# A nanobody against an HxlR family regulator

The surface covered by this nanobody was mostly helical, with leucines, glutamines and histidines set among charged side chains and a short loop alongside. It belonged to an HxlR family transcriptional regulator from Actinomycetes, possibly a single domain of that protein. Every structure and binding effect described here was computed, so each is a plausible guess and none is a measurement.

Target sequence: MPEVSEDVGAVANSVFTNIANKWALLIIETLGTETLRFGQIKARINGVSHKMLAQTLRNLERDGIVDRTPYATVPPRVDYGLTEAGRELQQTVHGICHWTRSHLDHIEAARQRFDSAGG

Starting nanobody: QVQLQESGGGLVQPGGSLRLSCAASGFTLSHYNMSWVRQAPGEGREWVSDILWFRGITFYADSVKGRFTIARDNVKNTLYLLMDSLKSDDTAVYYCARLFLYGSLYGDPYDHWGQGTQVTVSS

This is the structural model for those sequences.
């Protein structure tokens, strides 16, 4: 049977997939310093479906970006917050977004030049 | 209700220094990403500097790097921009703003703005 082990490449690919995901980025920024319930997160992110939010939160939890804390209350309650790694990831993604904003005119010109040359 | 109020602008000679302040109310400043943005007469908005809530990591536009320092005082709930070696090109209205970067991928990254403070650098 194939060995089930963590591969740095597979983990990095999962993280890159998350930072390319609009809903994951919005969740990370919405959580920030707060601990929020599912409904609170959904209310703050316009246009996210229940299913998409749930799937995205599961993926972020699996990658150690989000902490999910269930409480055995009636009715049941679940809180979400960023892990230390999640806070560091948010900071890293901010740097990428800043780089993009700083070079927007250059990137747009390069893309237009490429597209005009037929690729 | 979130409010931001800048102060500390004024007239200064080239090579001079100023410290801008941005008093925040209605929220804890150190829990949010914050920015300084400036606008010269007849120009669009120009990003100057960010400070992140997490670990206070800072970023600067190339035009101000090495001359400007963004800082915050959590006790006073106040954001600062320390400006050294001022040039005539630094003449602008300076705004502090609360940054919500990813919610703005399709629009303005700032959800709250101050009123602005005028900085004029002239000989």
């Amino acid at each position: 049977m194939p060995e089930v082990s963590e591969d740095v490449g597979a983990v990095a690919n999962s993280v890159f997939t998350n930072i390319a995901n609009k809903w994951a980025l919005l969740i990370i920024e919405t959580l920030g310093t707060e601990t929020l319930r599912f409904g609170q997160i959904k209310a703050r992110i316009n246009g996210v479906s229940h299913k998409m939010l749930a799937q995205t939160l599961r993926n972020l939890e699996r990658d150690g970006i989000v902490d999910r804390t269930p409480y055995a209350t009636v009715p049941p309650r679940v809180d979400y917050g960023l892990t230390e790694a999640g806070r560091e990831l948010q900071q890293t993604v901010h740097g990428i977004c800043h780089w993009t904003r700083s070079h927007l005119d250059h990137i747009e010109a390069a893309r237009q030049r490429f597209d005009s040359a037929g690729g | 209700q979130v409010q931001l109020q800048e102060s500390g602008g004024g007239l200064v000679q080239p090579g001079g220094s100023l410290r801008l302040s941005c008093a925040a109310s209605g929220f804890t400043l150190s829990h949010y990403n914050m920015s300084w943005v400036r606008q010269a007469p007849g120009e669009g908005r120009e990003w100057v500097s960010d400070i992140l809530w997490f670990r206070g990591i800072t970023f600067y536009a190339d035009s101000v790097k090495g001359r400007f320092t963004i800082a915050r005082d959590n006790v006073k709930n106040t954001l600062y921009l320390l400006m050294d070696s001022l040039k005539s090109d630094d003449t602008a209205v300076y705004y502090c703003a609360r940054l919500f970067l990813y919610g703005s991928l399709y629009g303005d990254p700032y959800d709250h703005w101050g009123q602005g403070t005028q900085v004029t650098v002239s000989s």

Residues were numbered sequentially along each chain, without an antibody scheme. In the starting model, the binder's CDR2 lay along the target helix running from Glu84 to Arg101, CDR3 met target Leu25, Leu26 and Glu29, and CDR1 touched target Thr33. Each design was made from, and compared with, the best one so far, called the working design. All substitutions were in the binder.

1. Leu52Tyr/Phe100Tyr replaced a CDR2 leucine that rested against target Gln91 and His94, and a CDR3 phenylalanine that lay on target Glu29. The modelled interface deteriorated, and the nanobody could not be placed reliably. A tyrosine may have been too bulky at position 52, although the pair did not separate that effect from the added hydroxyl at 100.

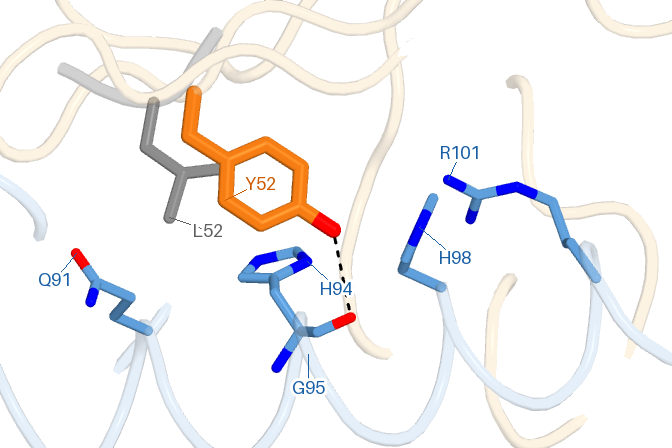
Leu52Tyr, with the old side chain in gray, the new one in orange, and target residues including Gln91 and His94 in blue. In every panel, a dashed line is a polar contact in that particular model; some don't hold up in repeat predictions, and the text doesn't count them.

2. Leu99His/Tyr102Phe altered CDR3. Leu99 had only grazed target Glu29, His94 and Arg101, while Tyr102 contacted target Leu25 and Leu26 and hydrogen-bonded to Glu29 through its backbone. Here the modelled interface deteriorated, leaving no dependable pose. Since phenylalanine retains both ring and backbone, the more polar histidine was a plausible cause, though neither substitution was tested alone.

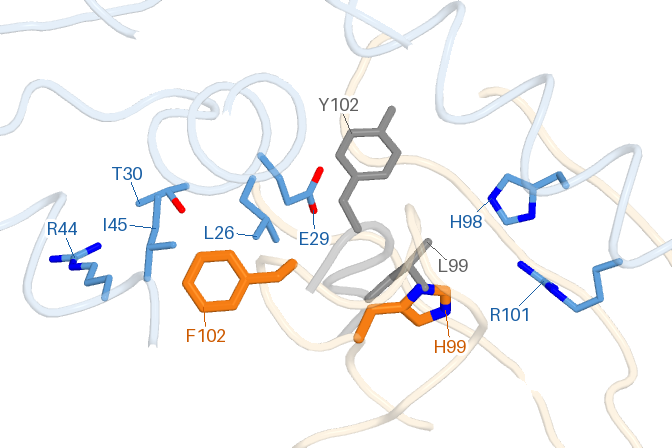
Leu99His/Tyr102Phe, shown with target residues including Leu26, Glu29 and Arg101.

3. In Asn33Ile/Arg55Glu, the old asparagine had made marginal contact with target Glu29, and the arginine had formed salt bridges with target Glu84 and Glu88. The modelled interface deteriorated, and the binder's position became uncertain. A new carboxylate facing two glutamates would be expected to repel them, but the branched isoleucine may also have contributed.

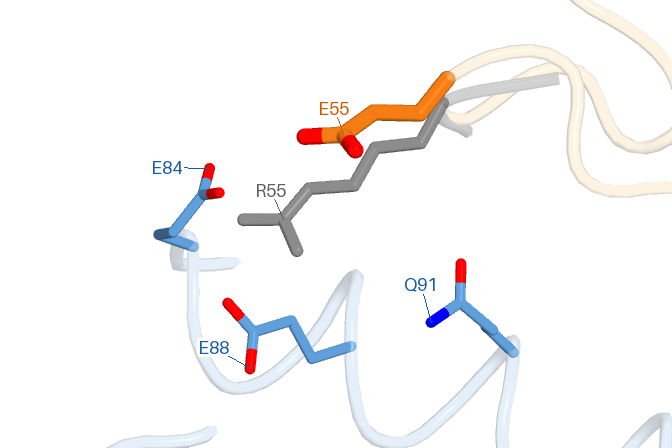
Arg55Glu laid onto the earlier design's pose, with target Glu84, Glu88 and Gln91.

4. Ile57Asn put a small amide where a CDR2 isoleucine had leaned on target Gln91. The modelled interface was essentially unchanged, and the substitution was not kept. Asparagine preserved the contact and added a hydrogen bond to Gln91, while a few contacts shifted elsewhere. The new bond probably did little more than replace bonds to water.

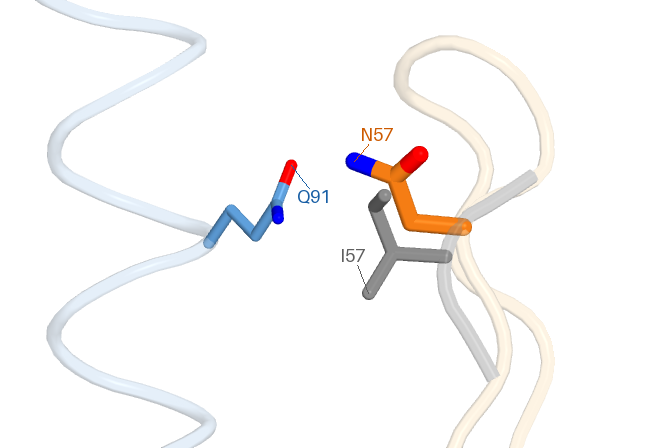
Ile57Asn beside target Gln91.

5. Leu52Ile/Phe59Ser changed the leucine next to target Gln91 and His94, together with a ring that covered target His94, Gly95 and His98. This pair made the modelled interface deteriorate, and no trustworthy arrangement emerged. Glycine leaves an open patch on a helix that a ring can cover and serine cannot, which may explain the loss, although altered branching at 52 could also have mattered.

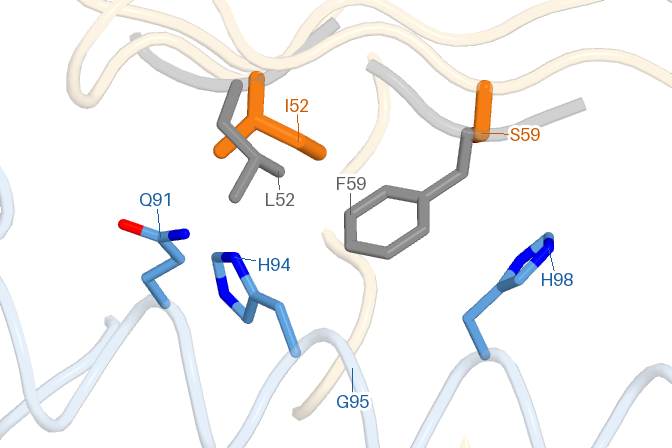
Leu52Ile/Phe59Ser with target Gln91, His94, Gly95 and His98.

6. Ser104Phe enlarged a CDR3 residue that had no consistent contact with the target. The modelled interface improved, and this became the working design. The new ring settled against target Cys97 and Arg101. Covering that additional surface apparently outweighed the loss of some CDR2 packing on target Glu84, Gln90 and Gln91.

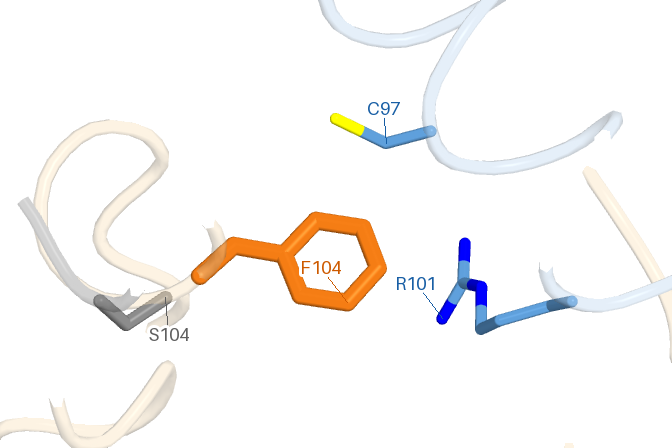
Ser104Phe with target Cys97 and Arg101, the old binder laid onto the new pose.

7. Trp53Asp/Leu99Trp removed one tryptophan and introduced another. Trp53 had spanned target Gly32, Thr33 and Arg87 and hydrogen-bonded to Gln90, whereas Leu99 just brushed target His94. The modelled interface deteriorated sharply, with no credible pose. Aspartate probably could not bridge loop and helix as the indole had, and position 99 may have lacked room for a large ring.

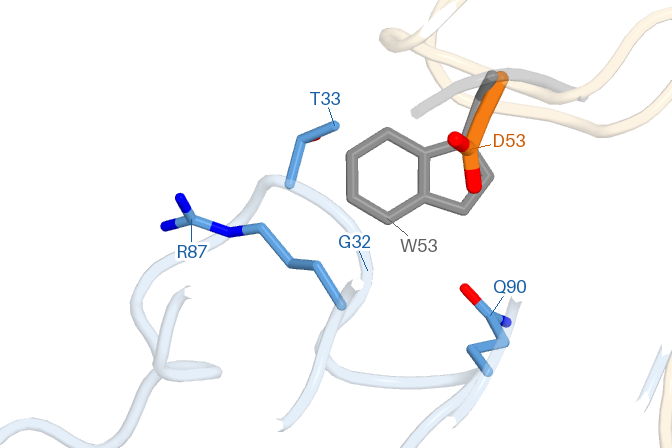
Trp53Asp laid onto the earlier design's pose, with target Gly32, Thr33, Arg87 and Gln90.

8. Phe54Tyr/Phe100Arg exchanged two phenylalanines, the first lying across target Arg87, Glu88 and Gln91, the second against target Glu29. Together they improved the modelled interface, and both entered the working design. Tyr54 kept the ring's contacts and hydrogen-bonded to target Glu84, while Arg100 kept its packing and formed a salt bridge with Glu29. Each gave an acidic residue a polar partner, so either or both could have accounted for the gain.

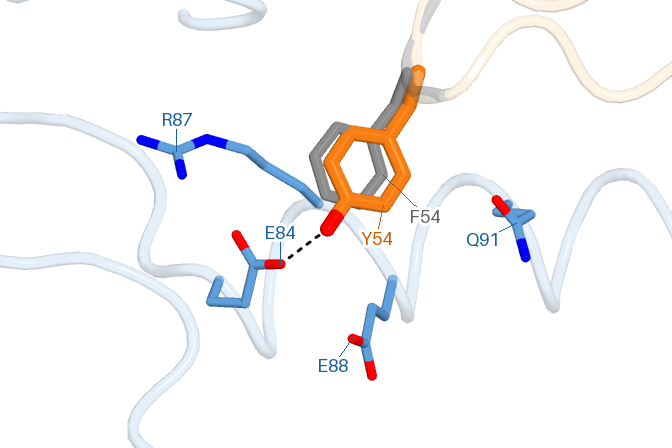
Phe54Tyr with target Glu84, Arg87, Glu88 and Gln91.

9. Tyr54Gln swapped that tyrosine, with its bond to target Glu84 and its ring on Arg87, Glu88 and Gln91, for a flexible amide. The modelled interface deteriorated. Glutamine still bonded to Glu84 and touched Arg87 and Gln91, but no longer lay against Glu88. The hydrogen bond seemed insufficient without the broad aromatic face.

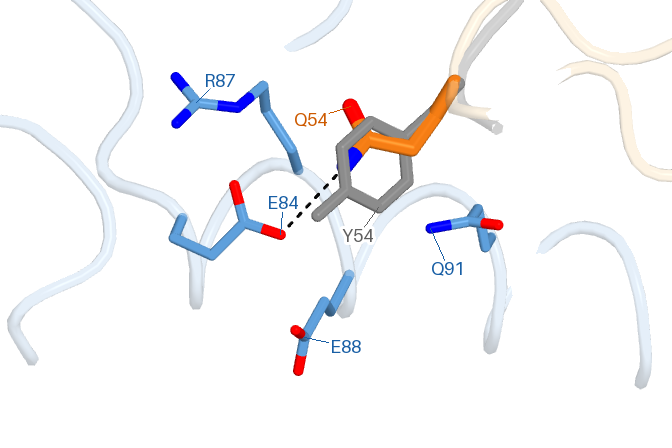
Tyr54Gln beside target Glu84, Arg87, Glu88 and Gln91.

10. His31Asp/Tyr102Leu replaced a CDR1 histidine on target Thr33 and a tyrosine that by now contacted target Lys22 and Leu26, with its backbone bonded to Glu29. The modelled interface deteriorated greatly. Yet Asp31 still touched Thr33, and Leu102 kept the backbone bond while meeting Leu25, Leu26 and Glu29. Binder Phe104 lost touch with target His94, but the contacts did not explain so large a decline.

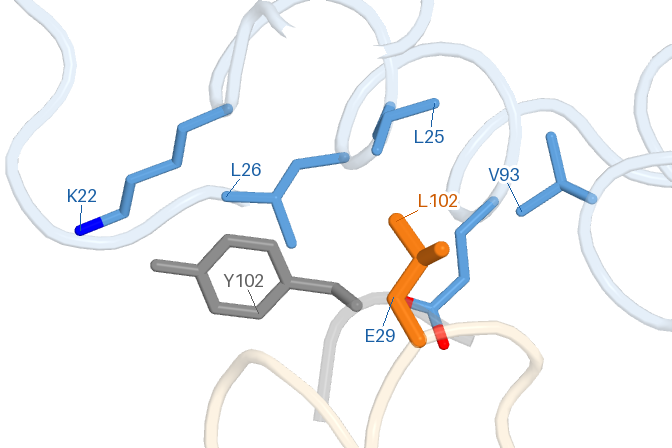
Tyr102Leu with target residues including Lys22, Leu25, Leu26 and Glu29.

11. Leu101Asn/Phe104Leu involved two hydrophobic CDR3 residues. Leu101 had sat against target Val93 with its backbone bonded to Glu29, and Phe104 had covered target His94, Cys97 and Arg101. A severe deterioration of the modelled interface followed, and the binder had no reliable placement. Both substitutions reduced nonpolar surface facing the helix, a likely cause that could not be divided between them.

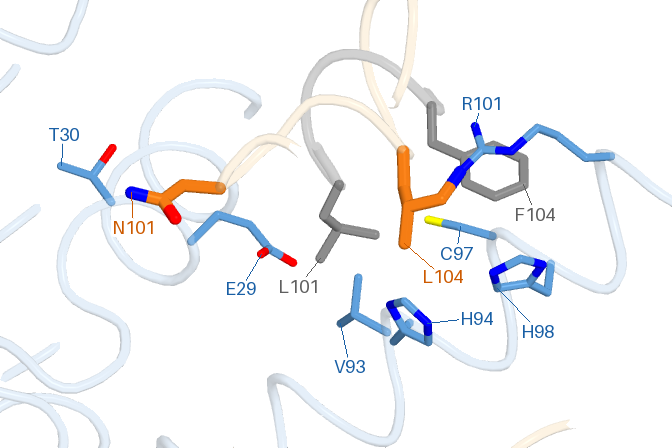
Leu101Asn/Phe104Leu with target residues including Glu29, Val93, Cys97 and Arg101.

12. Arg55Gly removed the side chain that paired with target Glu84 and Glu88. The modelled interface held about level, and the working design retained arginine. Glycine scarcely reached target Gln91, while binder Tyr54 gained a backbone hydrogen bond to Gln91 and lost its packing on Glu88. The salt bridges may have been worth little, as is common for those exposed to water.

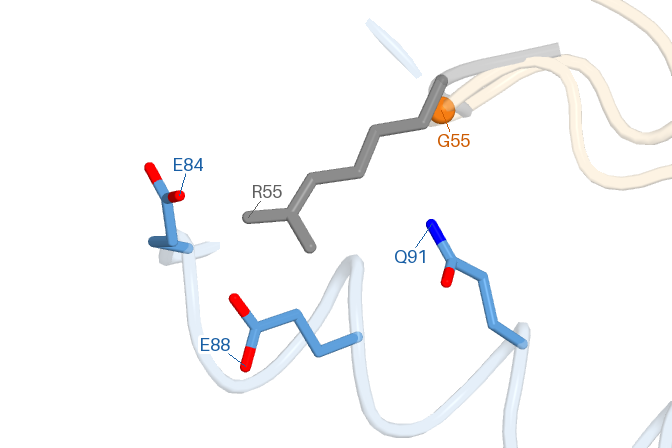
Arg55Gly with target Glu84, Glu88 and Gln91.

13. Tyr54Val placed a short, branched side chain where tyrosine had bonded to target Glu84 and covered Arg87, Glu88 and Gln91. With valine, the modelled interface deteriorated. Only the Arg87 and Gln91 contacts remained at that position, although binder Arg55 gained packing on Glu88. Taken with the glutamine result, this suggested that the site preferred a ring to either polarity or hydrophobicity alone.

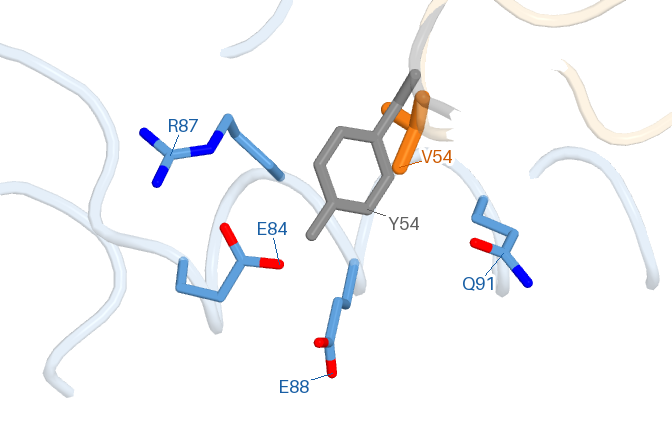
Tyr54Val alongside target Glu84, Arg87, Glu88 and Gln91.

14. Trp53Glu/Leu105Met changed the tryptophan contacting target Gly32, Thr33, Arg87 and Gln90, and a CDR3 leucine on target Cys97. The modelled interface deteriorated. Met105 kept Cys97 and reached target Leu25, but Glu53 only skimmed Thr33 and Gln90. Binder His31 also left Thr33, and Arg55 lost its salt bridges. Removing the indole seemed the likelier cause, though it was not isolated.

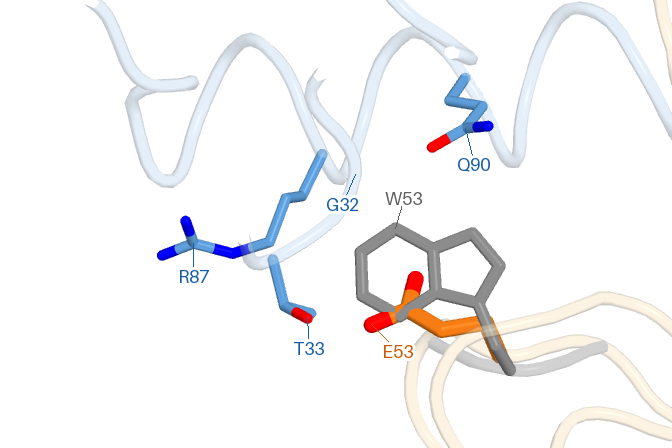
Trp53Glu with target Gly32, Thr33, Arg87 and Gln90.

15. In Asp50Gly/Tyr106Phe, the old aspartate had hydrogen-bonded to target His94 and paired with Arg101. The tyrosine had bonded to the backbone of target Ala20 and rested on Lys22 and Leu25. The modelled interface deteriorated markedly, and no pose could be trusted. Losing the carboxylate and hydroxyl presumably removed polar anchors at separate parts of the site, and their individual weights remained unknown.

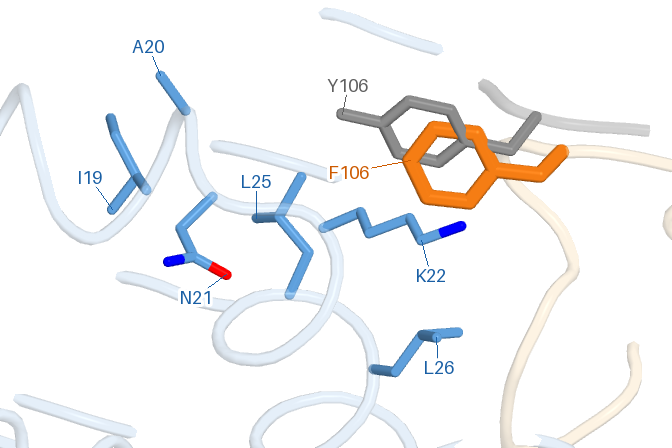
Tyr106Phe with target residues including Ala20, Lys22 and Leu25.

16. Arg55Lys put a different positive group in place of the arginine bridging target Glu84 and Glu88. There was no appreciable change in the modelled interface, so arginine stayed. Lysine made only glancing contact with Glu88. As with glycine, losing the salt bridges appeared to cost little.

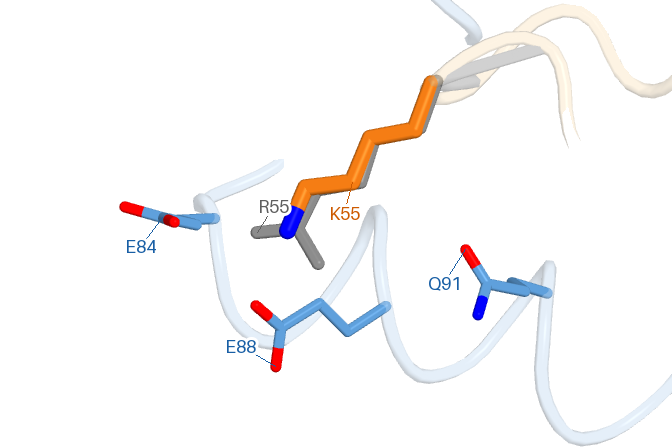
Arg55Lys beside target Glu84, Glu88 and Gln91.

17. Leu52Gly/Tyr102Val shrank the leucine on target Gln91 and His94, and the tyrosine on target Lys22 and Leu26. The modelled interface improved, and both substitutions joined the working design. Val102 met Leu25 and Leu26 and kept the backbone bond to target Glu29. Gly52 hardly touched His94, but binder Asn33 and Leu99 now did, and Trp53 reached target Leu82. Less bulk may have let neighbouring residues settle closer, though neither substitution could be credited alone.

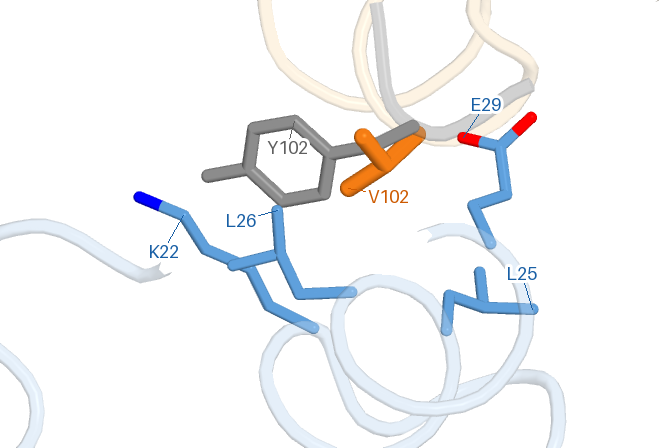
Tyr102Val with target Lys22, Leu25, Leu26 and Glu29.

18. Tyr54Asp/Phe59Asn put small polar residues in place of two CDR2 rings, one on target Arg87, Glu88 and Gln91, the other on target His94, Gly95 and His98. The modelled interface deteriorated steeply, leaving the binder's placement unresolved. Lost aromatic packing along the helix was the probable reason, perhaps compounded by a negative charge near target Glu84 and Glu88.

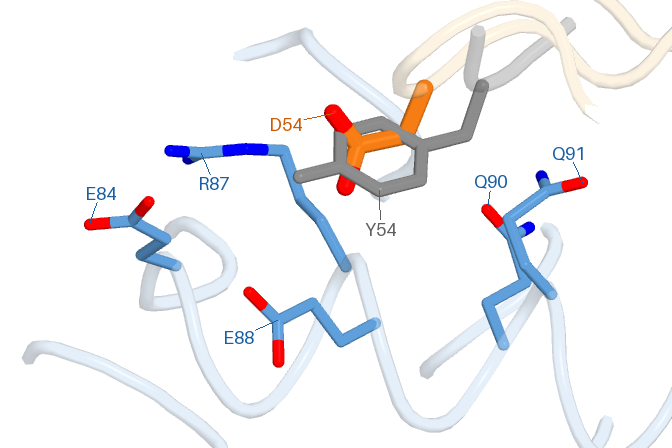
Tyr54Asp with target residues including Glu84, Arg87, Glu88 and Gln91.

The best overall was design 17, carrying Leu52Gly/Phe54Tyr/Phe100Arg/Tyr102Val/Ser104Phe. Its modelled interface was greatly improved over the start and was predicted with moderate confidence.

Final nanobody: QVQLQESGGGLVQPGGSLRLSCAASGFTLSHYNMSWVRQAPGEGREWVSDIGWYRGITFYADSVKGRFTIARDNVKNTLYLLMDSLKSDDTAVYYCARLRLVGFLYGDPYDHWGQGTQVTVSS

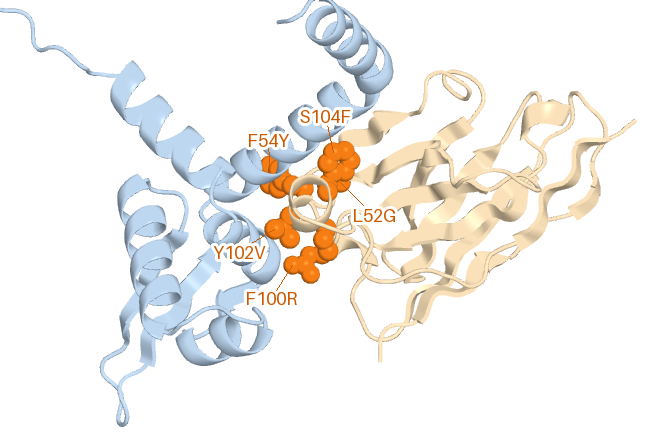
The final complex, with the target pale blue, the binder pale orange, and side chains that differ from the start as orange spheres.

Along the target's Glu84 to Arg101 helix, the predictions favored aromatic side chains from the binder. The clearest evidence came from single substitutions, which supported a ring at 54, over target Arg87, Glu88 and Gln91, and phenylalanine at 104, against target Cys97 and Arg101. Paired substitutions suggested keeping binder Trp53, Phe59 and the hydrophobic Leu101 as well.

The favored polar contacts, also inferred from pairs, joined binder Asp50 to target His94 and Arg101, binder Tyr106 to the backbone of target Ala20, and binder Arg100 to target Glu29. That glutamate also held the binder's backbone at 101 and 102. Small residues at binder positions 52 and 102 were favored in combination, while 55 tolerated glycine or lysine and 57 tolerated asparagine.

The predictions argued against shrinking the rings on the helix or stripping the polar anchors. They also urged caution with new negative charge near this glutamate-bearing surface: every design with an acid at binder position 31, 53, 54 or 55 fared worse, although each carried a second substitution.